# Editing a nanobody against a Paenibacillus receiver domain protein

The target is a cyclic-phosphate processing receiver domain-containing protein from Paenibacillus, possibly just one domain of it: MIDLFLDDLRPCPKGFHIARTVEEAVSICESNNIRRLSLDHDLGGVEGNYTLTGYDFCKWLVEKWVLGDYSALPEAIFLHTSNPVGRDNMRQILHRYNPGEVKVYNSPMPEYNLATGGFVEGF

The starting binder is a nanobody of 116 residues: QVQLQESGGGLVQPGGSLRLSCAASGDTSSIQQIGWYRQSPGKQRELVATINSDDSTAHVYSVKGRFTISRENAKNAWYLQMNSLKPEDTGVYYCHAELLFSPSSWGQGTQVTVSS

The predicted pose of the binder on its target:
């Protein structure tokens, strides 16, 4: 099982894999078992074909769950975005279609600090 | 600053194998993740595999079971072992480093051609 961090700019917490786009995150989730999933909403639109947001990733994930495909069923999802509207939209869709096993946190995971760029202090 | 140099590309027949190498120099302690990406003709660059500083690996579906990313700590080098190669694996393969507090780094790429 792996831990996955979807963010277009920030470095990830120690032990996480980084996905910089929704497509990368989808590709990883399709072929690996995910333990913890940490999602940003605003992915910068760095590529025209990849102007998708963390909400678009959540739609993909929920569609898999609705179709009975639990290959991407993490133990926990952390919404680490500083965008309060995006965070709430992601929370609502994940809650509505949650198969009952996924813990969804409306915050970054404890060792993550949005203000300092995602690392636990101690440098 | 981290500099990456790929090697090991070439021409191979379908079903063959290649081992790509990525050597890092500079501030290599800042490397959080090494990824292999590929770019096929007429397509966008796509992720192939990643390995993080804890040696946890992830592979995309199209290469899982055929390709293996690994690390050689003593040499600041990473590898992509590519087995059972197919024509659709043809492309330029890039090493990519996610760095602590710096923009990521890309290698120059190495050509892999799989044809009969």
């Amino acid at each position: 099982m792996i831990d996955l961090f979807l963010d277009d700019l920030r470095p990830c917490p120690k032990g996480f894999h980084i996905a910089r786009t929704v497509e990368e995150a989808v590709s990883i989730c399709e072929s690996n078992n995910i333990r913890r999933l940490s999602l940003d909403h605003d992915l910068g639109g760095v590529e025209g074909n990849y102007t998708l947001t963390g909400y678009d990733f959540c739609k993909w994930l929920v569609e898999k769950w609705v179709l009975g495909d639990y290959s991407a069923l993490p133990e926990a999802i952390f919404l680490h975005t500083s965008n309060p509207v995006g965070r709430d939209n992601m929370r609502q869709i994940l809650h509505r279609y949650n198969p009952g096993e996924v813990k969804v946190y409306n915050s970054p995971m404890p060792e993550y600090n949005l203000a300092t760029g995602g690392f636990v202090e101690g440098f | 600053q981290v500099q990456l140099q790929e090697s090991g590309g070439g021409l191979v027949q379908p079903g063959g194998s290649l081992r790509l190498s990525c050597a890092a120099s500079g501030d290599t302690s800042s490397i959080q993740q090494i990824g292999w990406y590929r770019q096929s003709p007429g397509k966008q660059r796509e992720l192939v595999a990643t390995i993080n500083s804890d040696d946890s690996t992830a592979h995309v579906y199209s290469v899982k079971g055929r390709f293996t990313i690994s690390r050689e700590n003593a040499k600041n080098a990473w590898y992509l072992q590519m087995n059972s190669l197919k024509p659709e694996d043809t492309g330029v393969y890039y090493c990519h480093a996610e760095l602590l507090f710096s923009p990521s780094s890309w290698g120059q790429g190495t050509q892999v051609t799989v044809s009969s």

Residues are numbered sequentially along each chain, not by an antibody scheme. Every structure and binding outcome here comes from computation, not experiment.

The site on the target includes strand residues H17 and I18, nearby loop residues G15 and R20, and a helical surface carrying E24, I28 and S31. At the start, the nanobody's CDR2 loop hydrogen-bonds to target H17 and the backbone of G15. Binder Q33 in CDR1 bonds to the backbone of target I18, and binder E98 in CDR3 forms a salt bridge with target R20. Framework residues meet the helix.

Each trial edits the best binder so far, called the incumbent.

## N52→Q/E98→T

True or false: N52→Q/E98→T changes predicted binding very little? False; it deteriorates sharply, and the starting design stays.

Binder N52 in CDR2 hydrogen-bonds to the backbone of target G15, while E98 lies against target I18 and pairs with R20. Glutamine lengthens the first side chain, and threonine removes the second's charge. Either could be costly, but the edited binder cannot be placed reliably, so there are no new contacts to inspect.

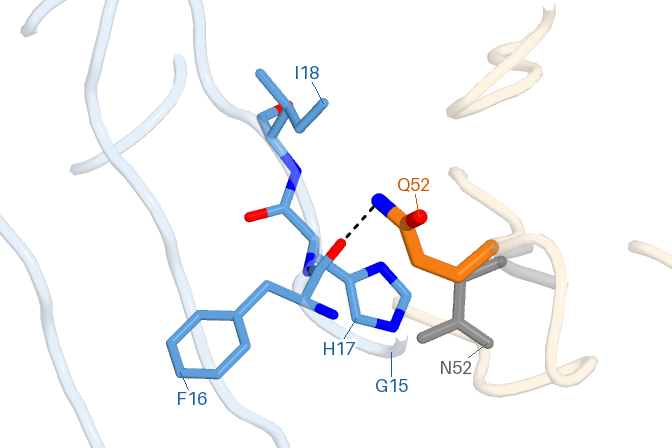
N52→Q near target G15, F16, H17 and I18, with the old side chain gray, the new one orange and target residues blue. In every panel, a dashed line is a polar contact in that particular model; the discussion ignores those that don't recur across predictions.

## T50→L/I51→D

Briefly, what does T50→L/I51→D do to modelled binding? Very little, and neither edit is kept.

In CDR2, binder T50 trades its hydrogen bond to target H17 for leucine packing against H17 and I28. Position 51 only grazes that histidine either way. Elsewhere, binder D54 gains contact with target G15, and binder S56 stops packing against target H17. The gains and losses may cancel.

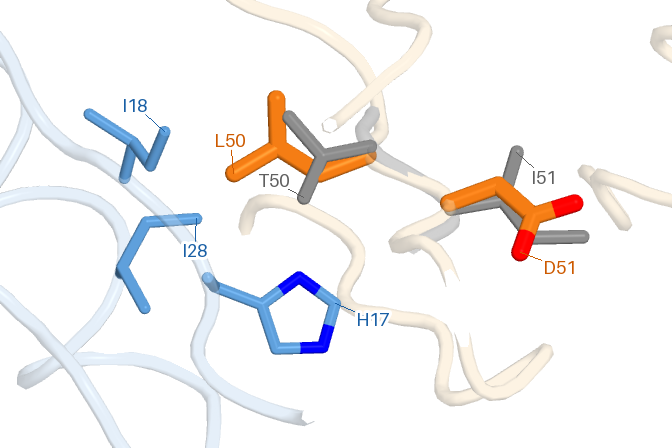
T50→L/I51→D beside target H17, I18 and I28.

## D54→E/A58→V

Is D54→E/A58→V predicted to be beneficial, detrimental or neutral? Strongly beneficial, and this design becomes the incumbent.

Binder A58 in CDR2 scarcely reaches target I2, H17, I28 and N32, whereas valine nestles against them all. Its extra methyl groups plausibly fill a partly hydrophobic hollow. However, the longer E54 also comes to rest on target G15, so the credit cannot be assigned to valine alone.

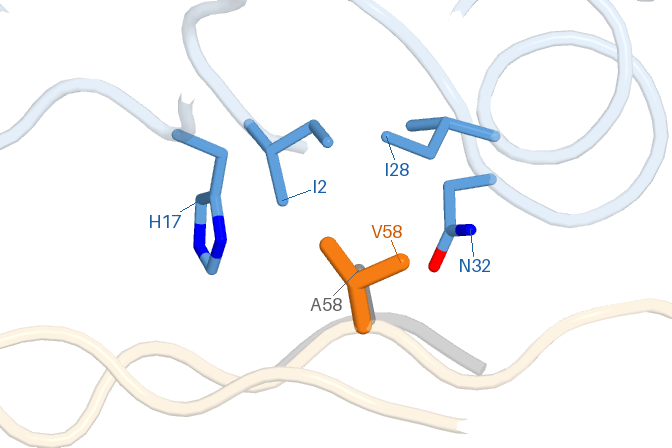
A58→V among target I2, H17, I28 and N32.

## Q32→N/E54→P

How does Q32→N/E54→P affect predicted affinity? It falls steeply, so the incumbent stands.

Binder position 32 in CDR1 hydrogen-bonds to the backbone of target C12 with either amide. Proline at 54 loses most of glutamate's contact with target G15. That small change hardly explains the drop, though proline's constrained backbone may distort CDR2.

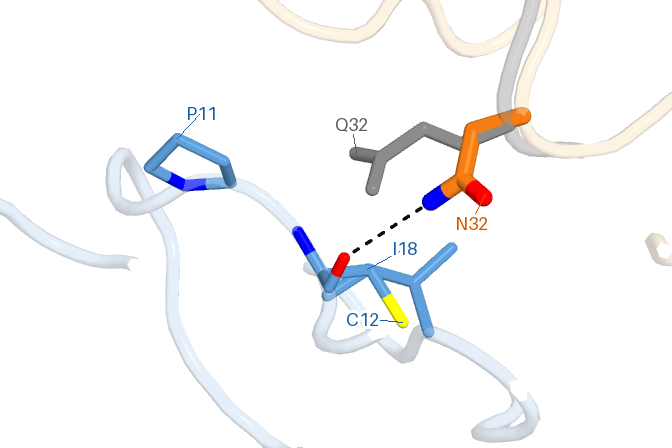
Q32→N near target P11, C12 and I18.

## E98→D/L100→A

Does E98→D/L100→A make the nanobody a less effective binder? No, it is predicted to be more effective, and both edits carry forward.

Both CDR3 side chains shrink. Aspartate keeps the salt bridge to target R20 and the contact with I18, though it no longer packs against the arginine. Alanine largely withdraws from target P11, where leucine sits in the incumbent. A backbone hydrogen bond to target S31 also passes from binder H59 to Y61. Shorter side chains may let the nanobody settle better, but the contacts show no clear cause.

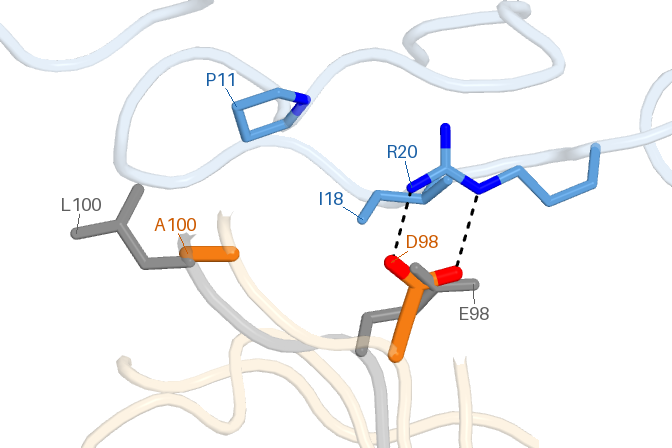
E98→D/L100→A with target P11, I18 and R20.

## T50→I/A100→E

Suppose T50→I/A100→E is introduced: is binding predicted to drop? Yes, and the pair is set aside.

Isoleucine replaces threonine's hydrogen bond to target H17 with packing against H17 and I28, and glutamate reaches target P11. Leucine at 50 makes the same trade in an earlier, neutral pair, which casts some suspicion on placing a charge against nonpolar proline. Isoleucine's different branching could also matter.

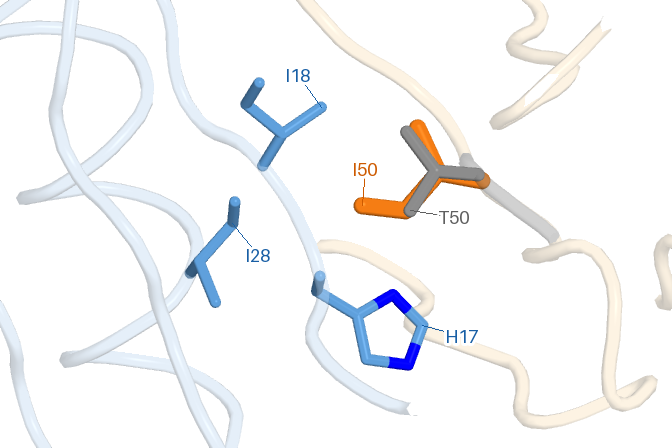
T50→I beside target H17, I18 and I28.

## S56→Y/V58→T

True or false: S56→Y/V58→T leaves computed binding much like the incumbent's? False; it is far weaker, and the edits are dropped.

In CDR2, tyrosine keeps the backbone hydrogen bond and packing with target H17 but loses serine's side-chain bond. Threonine, a polar counterpart of valine, loses contact with target I2 and I28, suggesting that a hydroxyl suits those isoleucines poorly. The backbone bond from binder Y61 to target S31 also disappears.

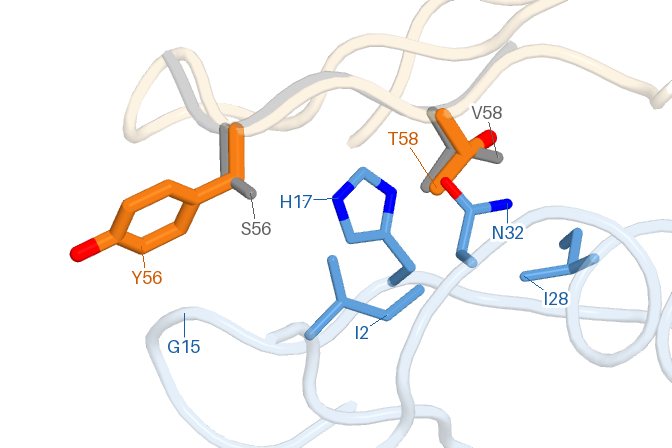
S56→Y/V58→T with target I2, G15, H17, I28 and N32.

## V58→L/A100→L

In short, what does V58→L/A100→L do to predicted binding? It impairs it badly, leaving the incumbent in place.

Leucine at 58 still meets target I2, H17 and I28 but loses N32, and binder N52 stops packing against target H17. Leucine at 100 regains contact with target P11. Extra bulk at either position may push the binder out of its closest fit.

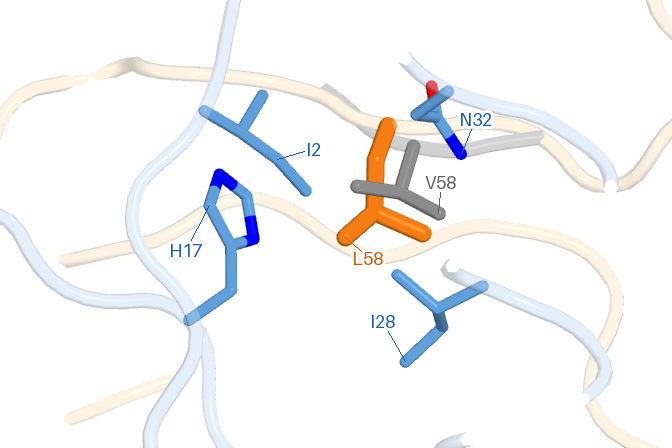
V58→L among target I2, H17, I28 and N32.

## N52→F/A100→G

Which word fits the prediction for N52→F/A100→G: beneficial, detrimental or neutral? Severely detrimental, so neither edit survives.

In the incumbent, N52 hydrogen-bonds to the backbone of target G15 and F16 and leans on H17. A phenyl ring cannot supply those bonds. Glycine at 100 has only a faint contact with target P11 to lose, but may loosen CDR3. No dependable bound arrangement emerges to test either idea.

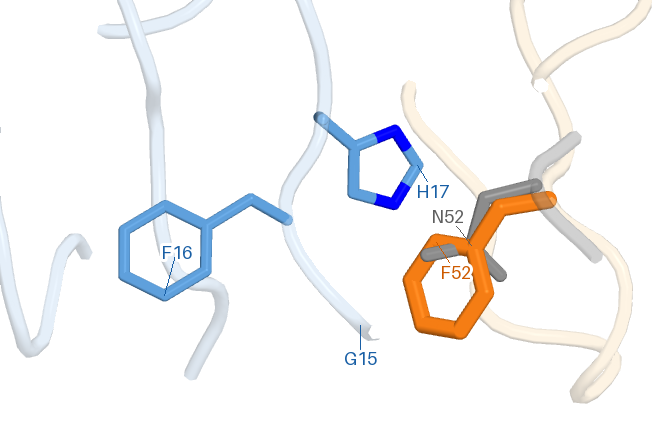
N52→F near target G15, F16 and H17.

## N52→Y/H59→L

What is the effect of N52→Y/H59→L on modelled affinity? A large decrease, and the incumbent remains.

Tyrosine can hydrogen-bond, but its hydroxyl lies far beyond where asparagine's amide meets the target backbone. Binder H59 in CDR2 only brushes target S31 and N32, making position 52 the likelier cause. This is inference, as the edited complex is too uncertain to read.

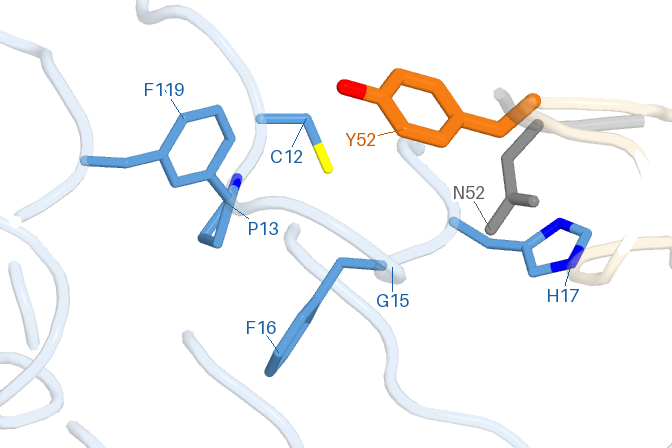
N52→Y with nearby target residues, including G15, F16 and H17.

## T57→I/H59→K

Does T57→I/H59→K render the binder less effective? Yes, it is predicted to, and the edits are not kept.

CDR2 position 57 stays at the margin, just skimming target H17 as isoleucine. K59 gains a backbone hydrogen bond to target N32, and binder K64 gains packing against target S31. These added contacts do not explain the decline.

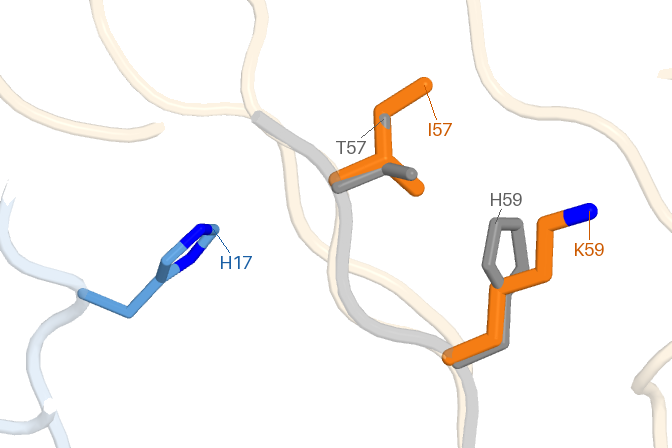
T57→I/H59→K with target H17.

## D98→R/A100→M

Assume D98→R/A100→M is made: is binding expected to fall? Yes, a long way, so the incumbent holds.

Arginine puts a positive charge where aspartate pairs with target R20, probably turning attraction into repulsion. Methionine adds bulk near target P11. The new binder has no trustworthy placement, and the two effects cannot be separated.

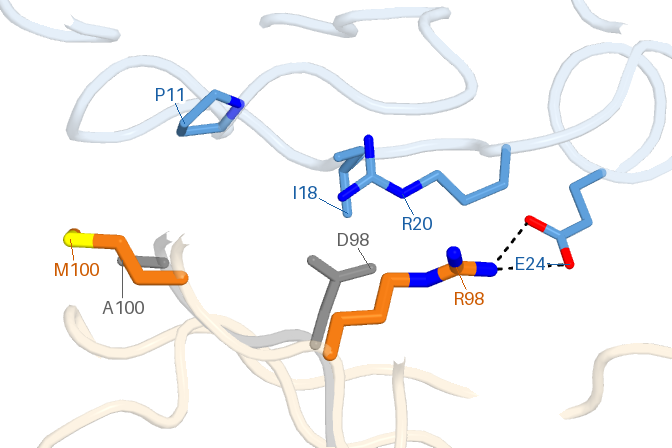
D98→R/A100→M with target P11, I18, R20 and E24.

## N52→D/A100→V

True or false: N52→D/A100→V makes little difference to predicted binding? False; it worsens greatly, and both edits are discarded.

Aspartate is about asparagine's size, but it is charged and lacks the amide that can donate hydrogen bonds to backbone carbonyls. That could undo the link to target G15 and F16. Valine's branching near target P11 may contribute too, and the binding geometry is again unresolved.

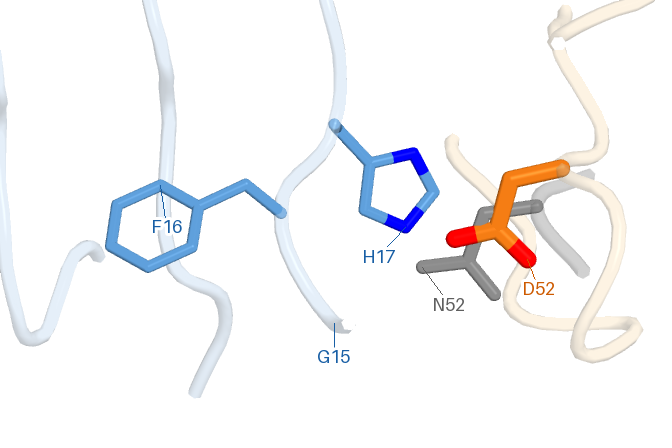
N52→D near target G15, F16 and H17.

## E54→D/S104→G

Briefly, how does E54→D/S104→G change computed binding? It improves it, giving a new incumbent.

E54 by now only grazes target K14 and G15. Restoring the original aspartate yields a hydrogen bond to that glycine's backbone. CDR3 position 104 has no consistent target contact before or after, but neighboring P103 now rests against target V46. Glycine's flexibility may allow this, although either edit could account for the gain.

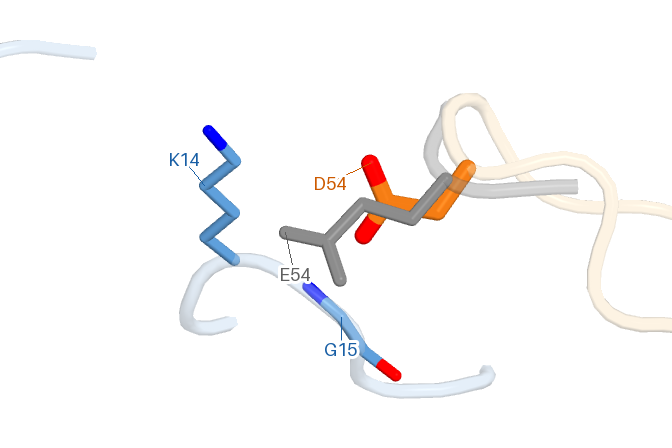
E54→D beside target K14 and G15.

## D55→G/L99→I

Beneficial, detrimental or neutral: what is expected of D55→G/L99→I? Neutral, and the incumbent is retained.

Binder position 55 in CDR2 makes no lasting contact as either residue, and position 99 in CDR3 only skims target R20 in both forms. Such peripheral side chains probably have little to gain or lose.

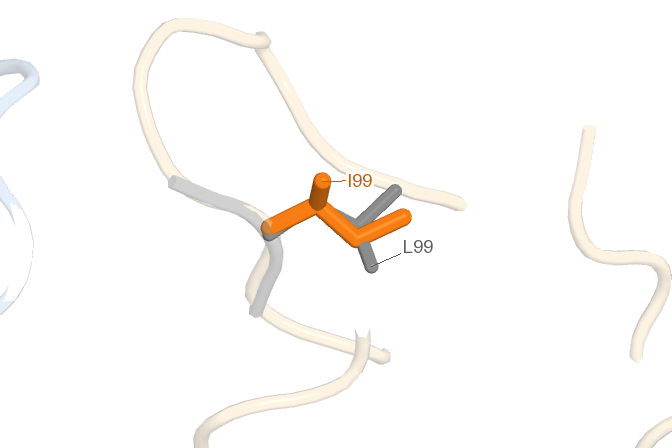
L99→I, with no target residue close enough to be drawn.

## A100→Y/F101→Y

What happens to predicted affinity with A100→Y/F101→Y? It decreases, and the pair is left behind.

The incumbent's F101 in CDR3 lies against target L9, R10, P11 and G117, with a backbone-to-backbone hydrogen bond to L9. Of these, Y101 keeps only P11, and it bonds to the backbone of target T116 instead. Position 100 contacts target P11 both before and after.

Binder P103 also leaves target V46, suggesting that CDR3 shifts. A new bond from binder Q32 to the backbone of target C12, and packing of binder V58 against target N32, apparently fail to compensate.

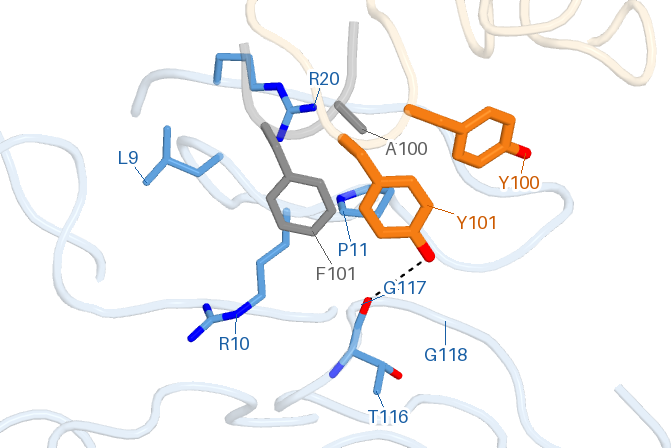
A100→Y/F101→Y with target residues including L9, R10, P11, T116 and G117.

## D54→S/H59→Y

Does D54→S/H59→Y make the binder less effective? No, it is modelled as about equally effective, and the incumbent stays.

Serine loses aspartate's hydrogen bond to the backbone of target G15, while Y59 gains a backbone hydrogen bond to target N32. One may offset the other, or neither may matter much.

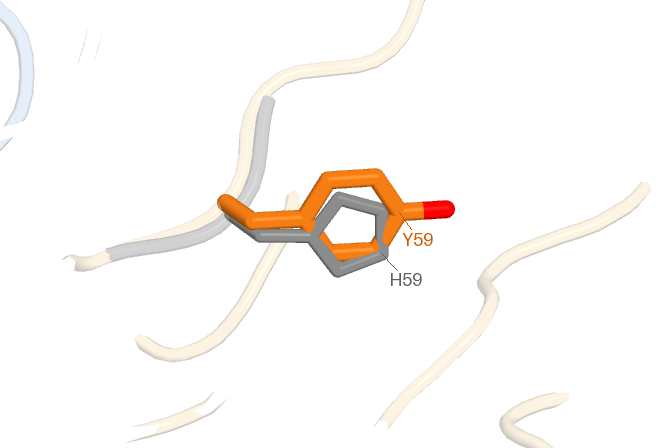
H59→Y, with no target residue near enough to appear.

## The resulting design

The best design overall is: QVQLQESGGGLVQPGGSLRLSCAASGDTSSIQQIGWYRQSPGKQRELVATINSDDSTVHVYSVKGRFTISRENAKNAWYLQMNSLKPEDTGVYYCHADLAFSPGSWGQGTQVTVSS

It carries A58→V/E98→D/L100→A/S104→G, with position 54 back at aspartate. Its predicted binding is far better than the starting design's, and its interface is modelled with confidence.

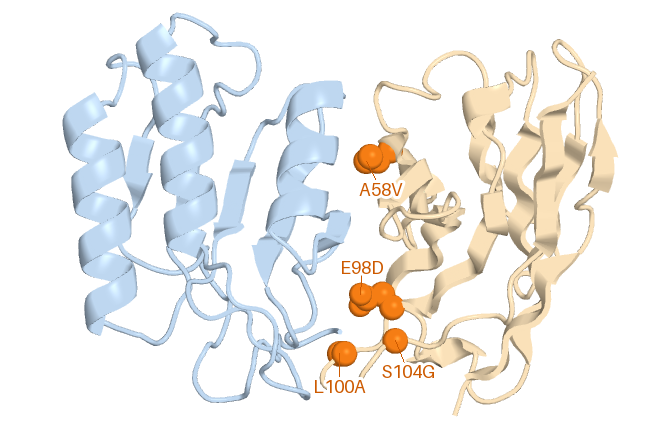
The final complex, with the target pale blue, the binder pale orange and side chains that differ from the start as orange spheres.

## What this target wants from a binder

The predictions favor a close, polar fit around target G15 to I18. Binder Q33 and N52 bond to this stretch of backbone, while the small hydroxyl side chains of binder T50 and S56 engage target H17. Asparagine at 52 looks especially worth keeping: every pair that replaces it, with glutamine, phenylalanine, tyrosine or aspartate, fares far worse. Because edits come in pairs, each such preference remains an inference.

At binder position 58, the predictions favor compact, hydrophobic valine against target I2, H17 and I28. In CDR3 they favor an acid at 98 facing target R20, a small alanine at 100, phenylalanine at 101 along the target's L9 to P11 loop, and possibly glycine at 104. Framework Y37, L47, Y61 and K64 contact the target helix, though no trial tests them.

Changes to avoid, going by these predictions, are a polar or larger residue at binder position 58, loss of the negative charge at 98, proline at 54, and extra bulk at 56 or 100. Added contacts alone do not guarantee better predicted binding; the side chain's size and chemistry also need to suit the spot.